Client: The target is erythronate-4-phosphate dehydrogenase, with this sequence: MKIGIIGAGNIGGNLTRRLTALGHDVSVANSRGPHTLTALAEETGATPVPVEEAARGAEIVVVTVPLKRVPDLPSGVLDGAADGVAVIDTGNYYPQQRDGRIAGIEDEGLTESRWTERHLGHPVVKAFNGTYAQDILDRPRPAGAPDRMALPVAGDDEAAKAKVRALIDGLGFDTVDAGGIDDSWRQQPDTPVYGLREGVDGVTQALAQASPERPAAFRG

The starting minibinder is: MKLEELKKQLEVFKSYYGEKDDETLIELFNKNAELLKAIMNEIFSTYPDLDPSDYNQAYMYLSRGEKSADLTRQFFKLMVEVAEKQIEKLEQ

Here is the predicted structure of the unmutated complex.
């Protein structure tokens, strides 16, 4: 599958490693330019590209930049993607540690992914936002394994969500359908599912226990 | 937090990471969790190019009562790496 990865931090880098190892055609970009990604490209066989080219021909695009940097992405960054592209949003809102106050989230009450959708001009599937990056490398398990972790997946586009769930299954994890983007507060920091290492039943239970009120540590 | 204070914190993080007794290591986290949170929040807010995601997820696992020496050791390793990366950048 052709996959574009926008952001080469811990999540983006480890997704690049696993997806190339599975035989996907991966393009990877960051804000510093493709010359800064030579080591990752040599390690994985991924193609480092300018951010404007990351989505070209992609059937899946992973947006994995700091939330505060989403507005800095080029206008039309997704325009070259394949028809029916699924766009994964891995983002989290860390106002006190990183992002500063975001009025769309704080004053308008948008979920983090709804805010991201507005800037991208495209629907997203929220996934990986509560996944410890090293687990992407260390915790894959075969289908049916009793200790297989499950990841929550939220999105409004059922076809896109199905693609993302299939990708995650190929990465060695089960999934739980966490509803639409307006339901995605259930997997935001600091809900019970955030950072959880459990299977389908545990993740399902944790999503049901979430409170819609954003904790004080995650307000600006 | 300036370079000299960050270096002091790095030495504290290294002493925690260097603890070899599993039960003592877990207790170091449990006794110091609020202090470590305050220190790391100051580091991240001072140096916003650092990524807090792995730290936040590891901290949340452990603060829910996860009793894993391996996770605790990985957590202190993350703190060492965050501090070392920023010190290297400041000294360039």
């Amino acid at each position: 599958m052709k996959i574009g990865i926008i952001g080469a931090g811990n999540i983006g880098g480890n997704l690049t490693r696993r997806l190339t190892a599975l035989g996907h055609d991966v393009s990877v970009a960051n804000s510093r330019g493709p010359h800064t990604l030579t080591a990752l490209a040599e390690e994985t066989g991924a193609t480092p590209v300018p951010v404007e080219e990351a989505a070209r021909g992609a059937e899946i695009v992973v947006v994995t930049v700091p939330l505060k940097r989403v507005p800095d992405l080029p206008s039309g960054v997704l325009d070259g993607a394949a028809d029916g592209v699924a766009v994964i949003d891995t983002g989290n809102y860390y106002p006190q540690q990183r992002d500063g106050r975001i009025a769309g989230i704080e004053d308008e009450g948008l979920t983090e992914s709804r805010w991201t959708e507005r800037h991208l001009g495209h629907p997203v599937v929220k996934a990986f936002n509560g996944t410890y990056a090293q687990d992407i490398l260390d915790r894959p398990r075969p289908a049916g394994a009793p200790d297989r972790m499950a990841l929550p997946v939220a999105g409004d586009d059922e076809a896109a969500k199905a693609k993302v769930r299939a990708l995650i299954d190929g990465l060695g994890f089960d999934t739980v359908d966490a509803g639409g983007i307006d339901d995605s507060w259930r997997q935001q920091p600091d809900t019970p599912v955030y950072g959880l290492r459990e299977g389908v039943d545990g993740v399902t239970q944790a999503l049901a226990q979430a409170s819609p009120e954003r904790p004080a540590a995650f307000r600006g | 937090m300036k370079l000299e204070e960050l270096k002091k914190q790095l030495e504290v993080f290294k002493s925690y990471y260097g603890e070899k007794d599993d039960e003592t290591l877990i207790e170091l986290f449990n006794k110091n969790a609020e202090l470590l949170k305050a220190i790391m929040n100051e580091i991240f807010s001072t140096y916003p190019d650092l990524d807090p995601s792995d730290y936040n997820q590891a901290y949340m696992y452990l603060s829910r009562g996860e009793k894993s020496a391996d996770l605790t050791r990985q957590f202190f390793k993350l703190m060492v790496e965050v501090a070392e990366k920023q010190i290297e950048k400041l000294e360039q």

Consultant: The structures and binding effects here, however plausible, are predicted rather than measured.

Client: Is the binder edit M60S an upgrade?

Consultant: Yes, a predicted upgrade. M60, on binder helix 3, rests against the target's D190 and Y194. Serine still touches Y194 and adds a hydrogen bond to D190, so a small hydroxyl probably suits that carboxylate better than a greasy chain does. This becomes the reference, the design the next round builds on and is compared with.

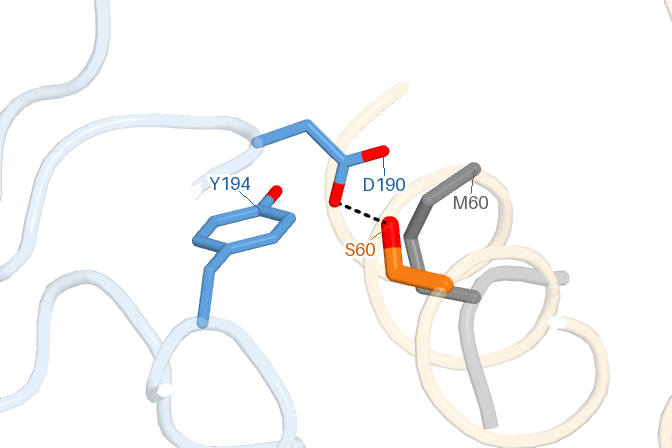
M60S, with the old side chain gray, the new one orange, and target residues D190 and Y194 blue. These views use one predicted model apiece and draw its polar contacts as dashes; a bond that most other predictions lack is treated as absent in the text.

Client: Does N41S+F44R+R64K make it bind better?

Consultant: No, it is predicted to bind far worse. In the reference, N41 and F44 on helix 2 meet target Q97, while R64 on helix 3 forms a salt bridge with target D190 and hydrogen bonds to the backbone of T191, P192 and Y194. Lysine may be unable to match arginine's spread of donors, but the variant has no reliable placement, and no single edit can be blamed.

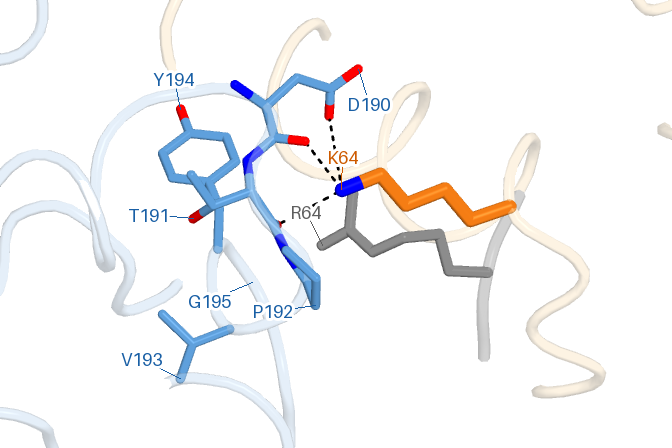
R64K beside the target stretch from D190 to G195.

Client: Would L78E cost the binder its grip?

Consultant: Yes, its modelled grip loosens greatly. L78 on helix 4 leans on target Y132, whereas glutamate makes no lasting contact. A charge is probably unwelcome in this nonpolar spot.

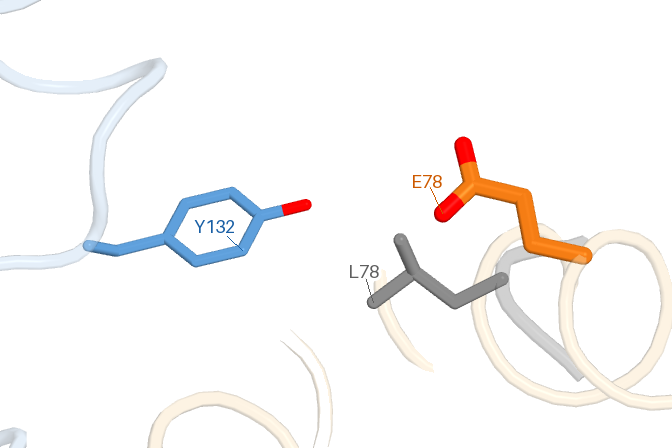
L78E near target Y132.

Client: I only have budget for improvements. Does P52W+Q57L+R64I qualify?

Consultant: It doesn't; predicted binding drops sharply. All three sit on helix 3, where P52 nestles against target Y94, Q97 and R98, and Q57 and R64 hydrogen-bond to the target's backbone. Added bulk and lost polar groups are both plausible causes, though no dependable bound structure emerges to distinguish them.

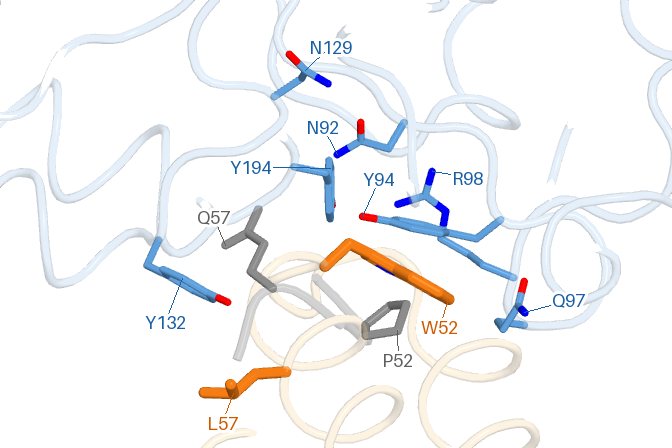
Q57L and P52W with target Y94, Q97, R98, N129, Y132 and Y194.

Client: What does Y61Q+E66D+L78V do to affinity?

Consultant: It raises predicted affinity, and all three edits join the reference. Y61 on helix 3 lies against target G195, L196 and R197. Glutamine keeps the first two and hydrogen-bonds to the backbone of target P192 and Y194, which may explain the gain, though it isn't isolated. Binder loop position 66 has no steady contact either way. V78 lets go of target Y132, suggesting that L78E suffers more from its charge than from that lost contact.

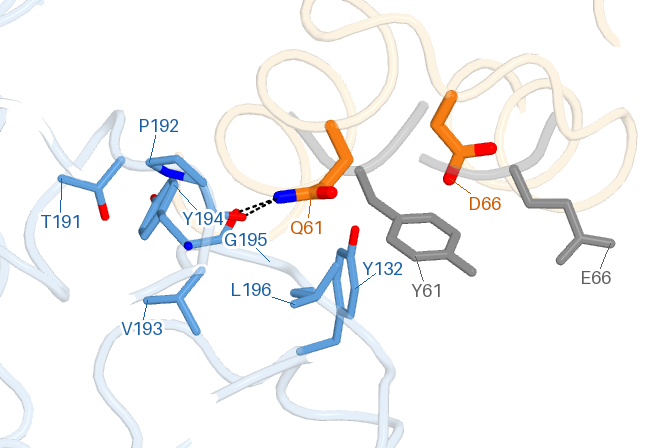
Y61Q and E66D with target Y132, P192, Y194, G195 and L196.

Client: Is P52H+D54L+Q74W an upgrade?

Consultant: No, a large predicted downgrade. In the reference, P52 sits against target Y94 and Q97, D54 grazes target Y132 and A133, and Q74 on helix 4 hydrogen-bonds to target R197. The bigger replacements may not fit, but with no trustworthy placement that remains a guess.

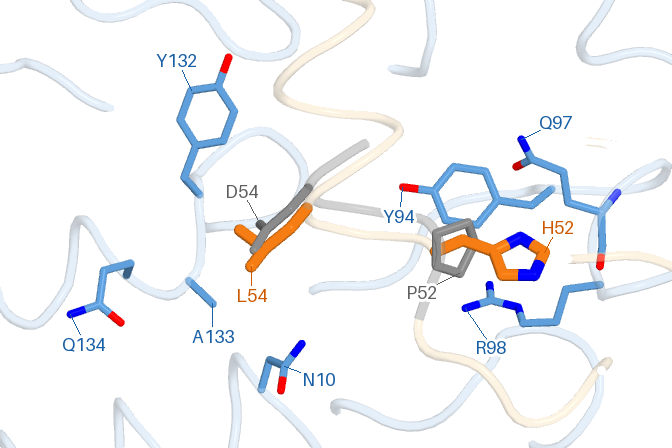
P52H and D54L overlaid on the reference pose, with target Y94, Q97, Y132 and A133.

Client: Does S60M+Q61Y+V80I improve binding?

Consultant: No, computed binding is far worse. Restoring methionine and tyrosine removes their positions' hydrogen bonds to target D190 and the backbone of P192 and Y194, leaving only packing. Position 80 on helix 4 stays off the interface. The result fits a preference for polar groups at 60 and 61, without separating the edits.

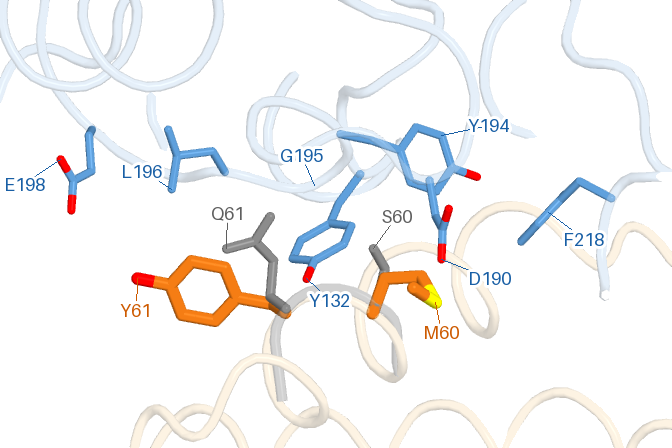
Q61Y and S60M with target D190, Y194, G195 and L196.

Client: Would an S53E+D54M+L71F variant lose grip?

Consultant: Yes, its grip is expected to loosen a lot. Binder S53 hydrogen-bonds to target Y94, while D54 and, on helix 4, L71 only brush target Y132. Each replacement is larger, so crowding is possible, but the variant's position is too uncertain to tell.

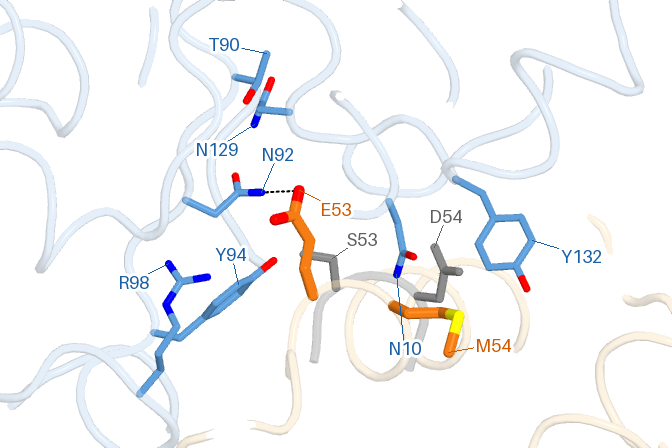
S53E and D54M with target N10, Y94, R98 and Y132.

Client: Does P52D+S60M+Q61Y earn a place in my budget?

Consultant: It doesn't; predicted binding falls steeply, with no convincing bound arrangement. The hydrogen-bonding S60 and Q61 are removed again, and a charge replaces the proline beside target Y94 and Q97. Since the same reversions appear in another poor variant, P52D's own effect is unclear.

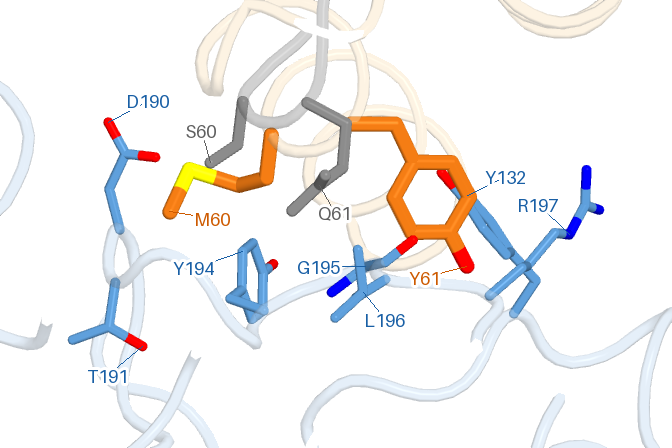
Q61Y and S60M overlaid on the reference pose, with target D190, Y194, L196 and R197.

Client: What does Q57E do to affinity?

Consultant: It leaves predicted affinity about the same, so the reference keeps Q57. The similarly shaped glutamate still fits against target G130, Y132, Y194 and G195 and retains the hydrogen bonds with Y132. The bond to target T131's backbone disappears, apparently at little cost.

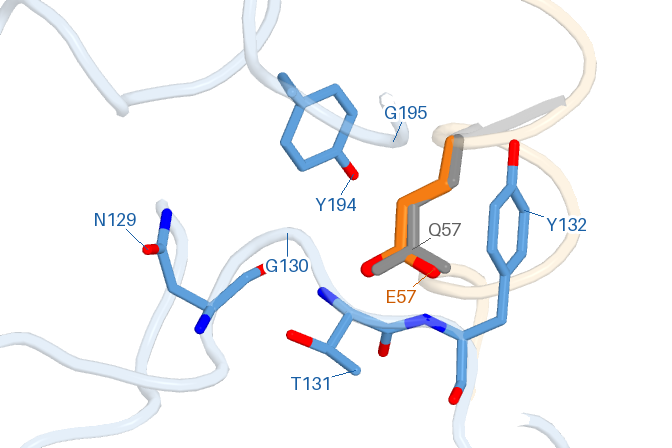
Q57E among target G130, T131, Y132, Y194 and G195.

Client: Is S45H+Q57T+R64V an upgrade?

Consultant: No, a large computed downgrade. On helix 2, H45 turns a glancing contact into a hydrogen bond with target Q96's backbone. However, T57 keeps only packing against target Y132, and V64 touches target D190 without the salt bridge. The binder shifts and S60 loses its bond to D190 too, so a disrupted polar network probably outweighs the new contact.

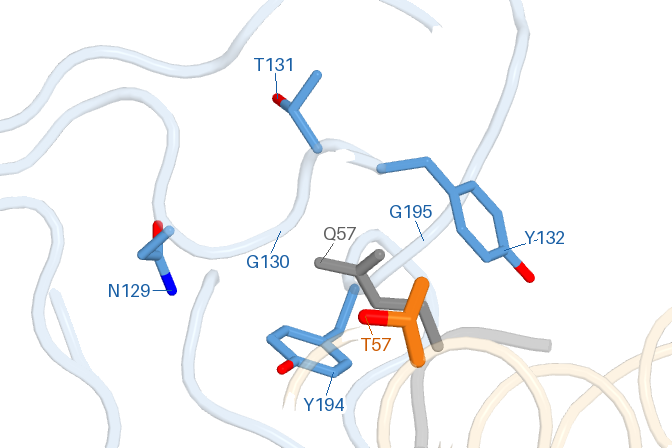
Q57T with target G130, T131, Y132 and Y194.

Client: Does L71P make it bind better?

Consultant: No, predicted binding is much worse. L71 only skims target Y132 and R197, so losing that touch seems too little to explain it. Proline likely distorts helix 4, and hydrogen bonds from binder S53, Q57 and Q61 also vanish, although S63 gains one to target D190.

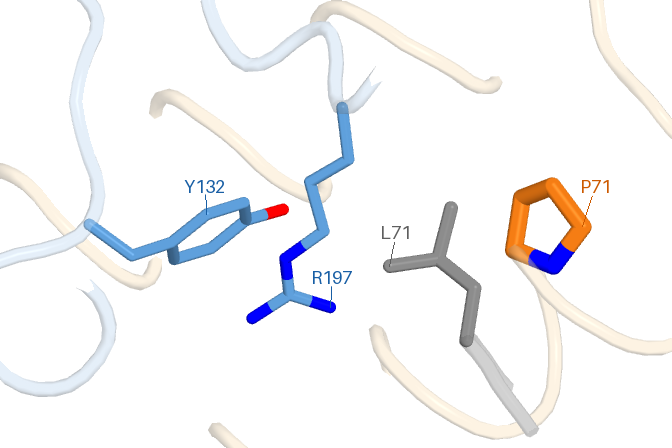
L71P near target Y132 and R197.

Client: Would I39V+Q74L+A83V loosen its grip?

Consultant: No, its modelled grip tightens, and this becomes the reference. Position 74 trades a hydrogen bond with target R197 for packing on target Y132, which binder D54 and L71 now also press against. Leucine plausibly suits that aromatic ring. Positions 39 on helix 2 and 83 on helix 4 make no steady target contact, but could contribute through the fold.

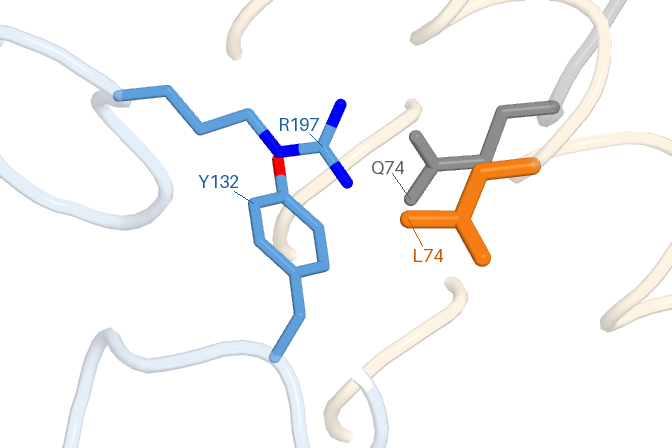
Q74L beside target Y132 and R197.

Client: Does N56G+Q57R+Q61M qualify for the budget?

Consultant: It doesn't; expected binding drops heavily, and the complex can't be placed reliably. Binder N56 hydrogen-bonds to target Q97 and touches Y94, Y194 and F218. Glycine removes that side chain and may weaken helix 3, arginine may overfill Q57's site, and methionine cannot reproduce Q61's bonds to the target backbone. Any of these could matter.

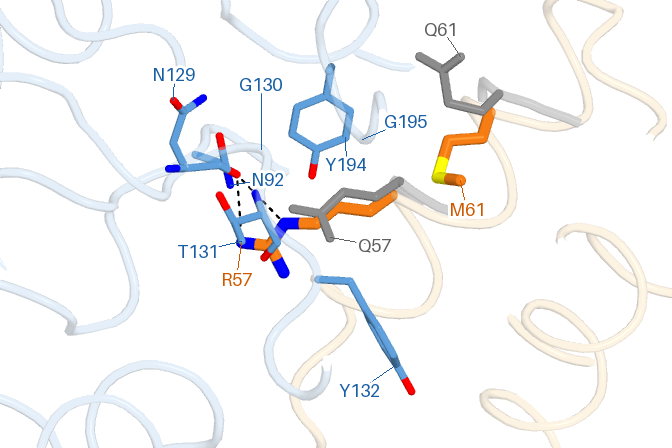
Q57R and Q61M with target G130, T131, Y132, Y194 and G195.

Client: How does Q57A affect affinity?

Consultant: Predicted affinity barely moves, and the reference stays. Alanine loses contact with target G130, T131 and G195, but still touches Y132 and Y194 and keeps the hydrogen bond from its own backbone to Y132. The glutamine amide therefore seems dispensable, despite its many contacts.

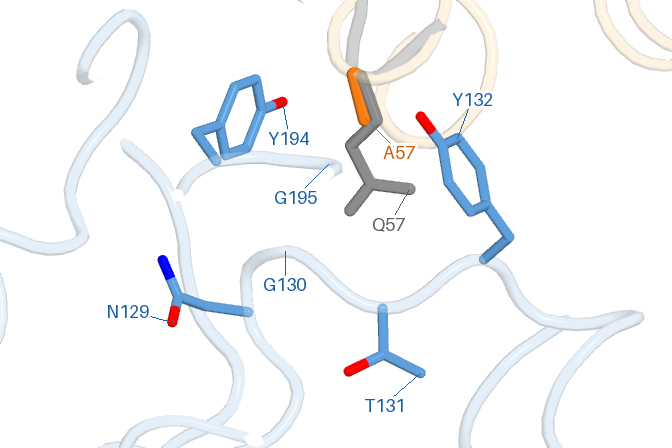
Q57A among target G130, T131, Y132, Y194 and G195.

Client: Is N41F+R64M+L74F an upgrade?

Consultant: No, a large predicted downgrade, with no well-defined pose. The new side chains cannot supply N41's hydrogen bond to target Q97 or R64's to the backbone of target D190, and F74 may crowd target Y132 where leucine fits. Their separate effects are unknown.

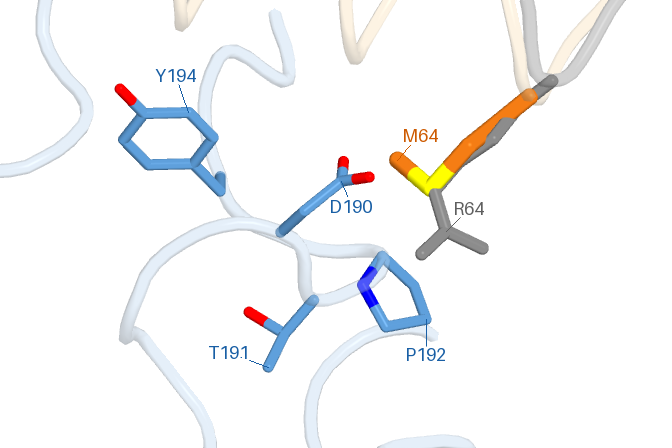
R64M overlaid on the reference pose, with target D190, T191, P192 and Y194.

Client: Which design comes out best?

Consultant: The one carrying I39V+M60S+Y61Q+E66D+Q74L+L78V+A83V. It is predicted to bind far better than the start, with a confidently modelled interface: MKLEELKKQLEVFKSYYGEKDDETLIELFNKNAELLKAVMNEIFSTYPDLDPSDYNQAYSQLSRGDKSADLTRLFFKVMVEVVEKQIEKLEQ

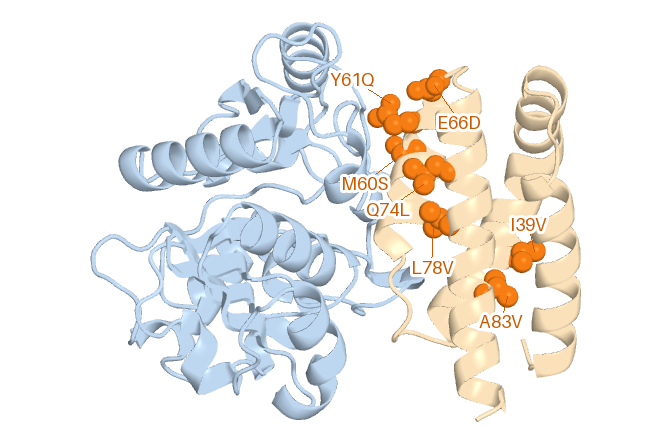
The final complex, with the target pale blue, the binder pale orange, and side chains that differ from the start as orange spheres.

Client: What does this target want from a binder?

Consultant: The predictions favor a polar face on helix 3 against the target loop from D190 to Y194: a small hydroxyl at 60, an amide at 61 and arginine at 64. Only serine's benefit is isolated. Every variant replacing R64 fares far worse, though always with other edits.

They also favor leucines at binder 71 and 74 against target Y132, and keeping binder N41, F44, P52, S53 and N56 around target Y94 and Q97, although most of that evidence comes from combined edits. Binder position 57 is more forgiving, accepting alanine or glutamate.

They argue against glutamate at 78, proline at 71, restoring methionine and tyrosine together at 60 and 61, and combinations that add bulk at 52 to 54.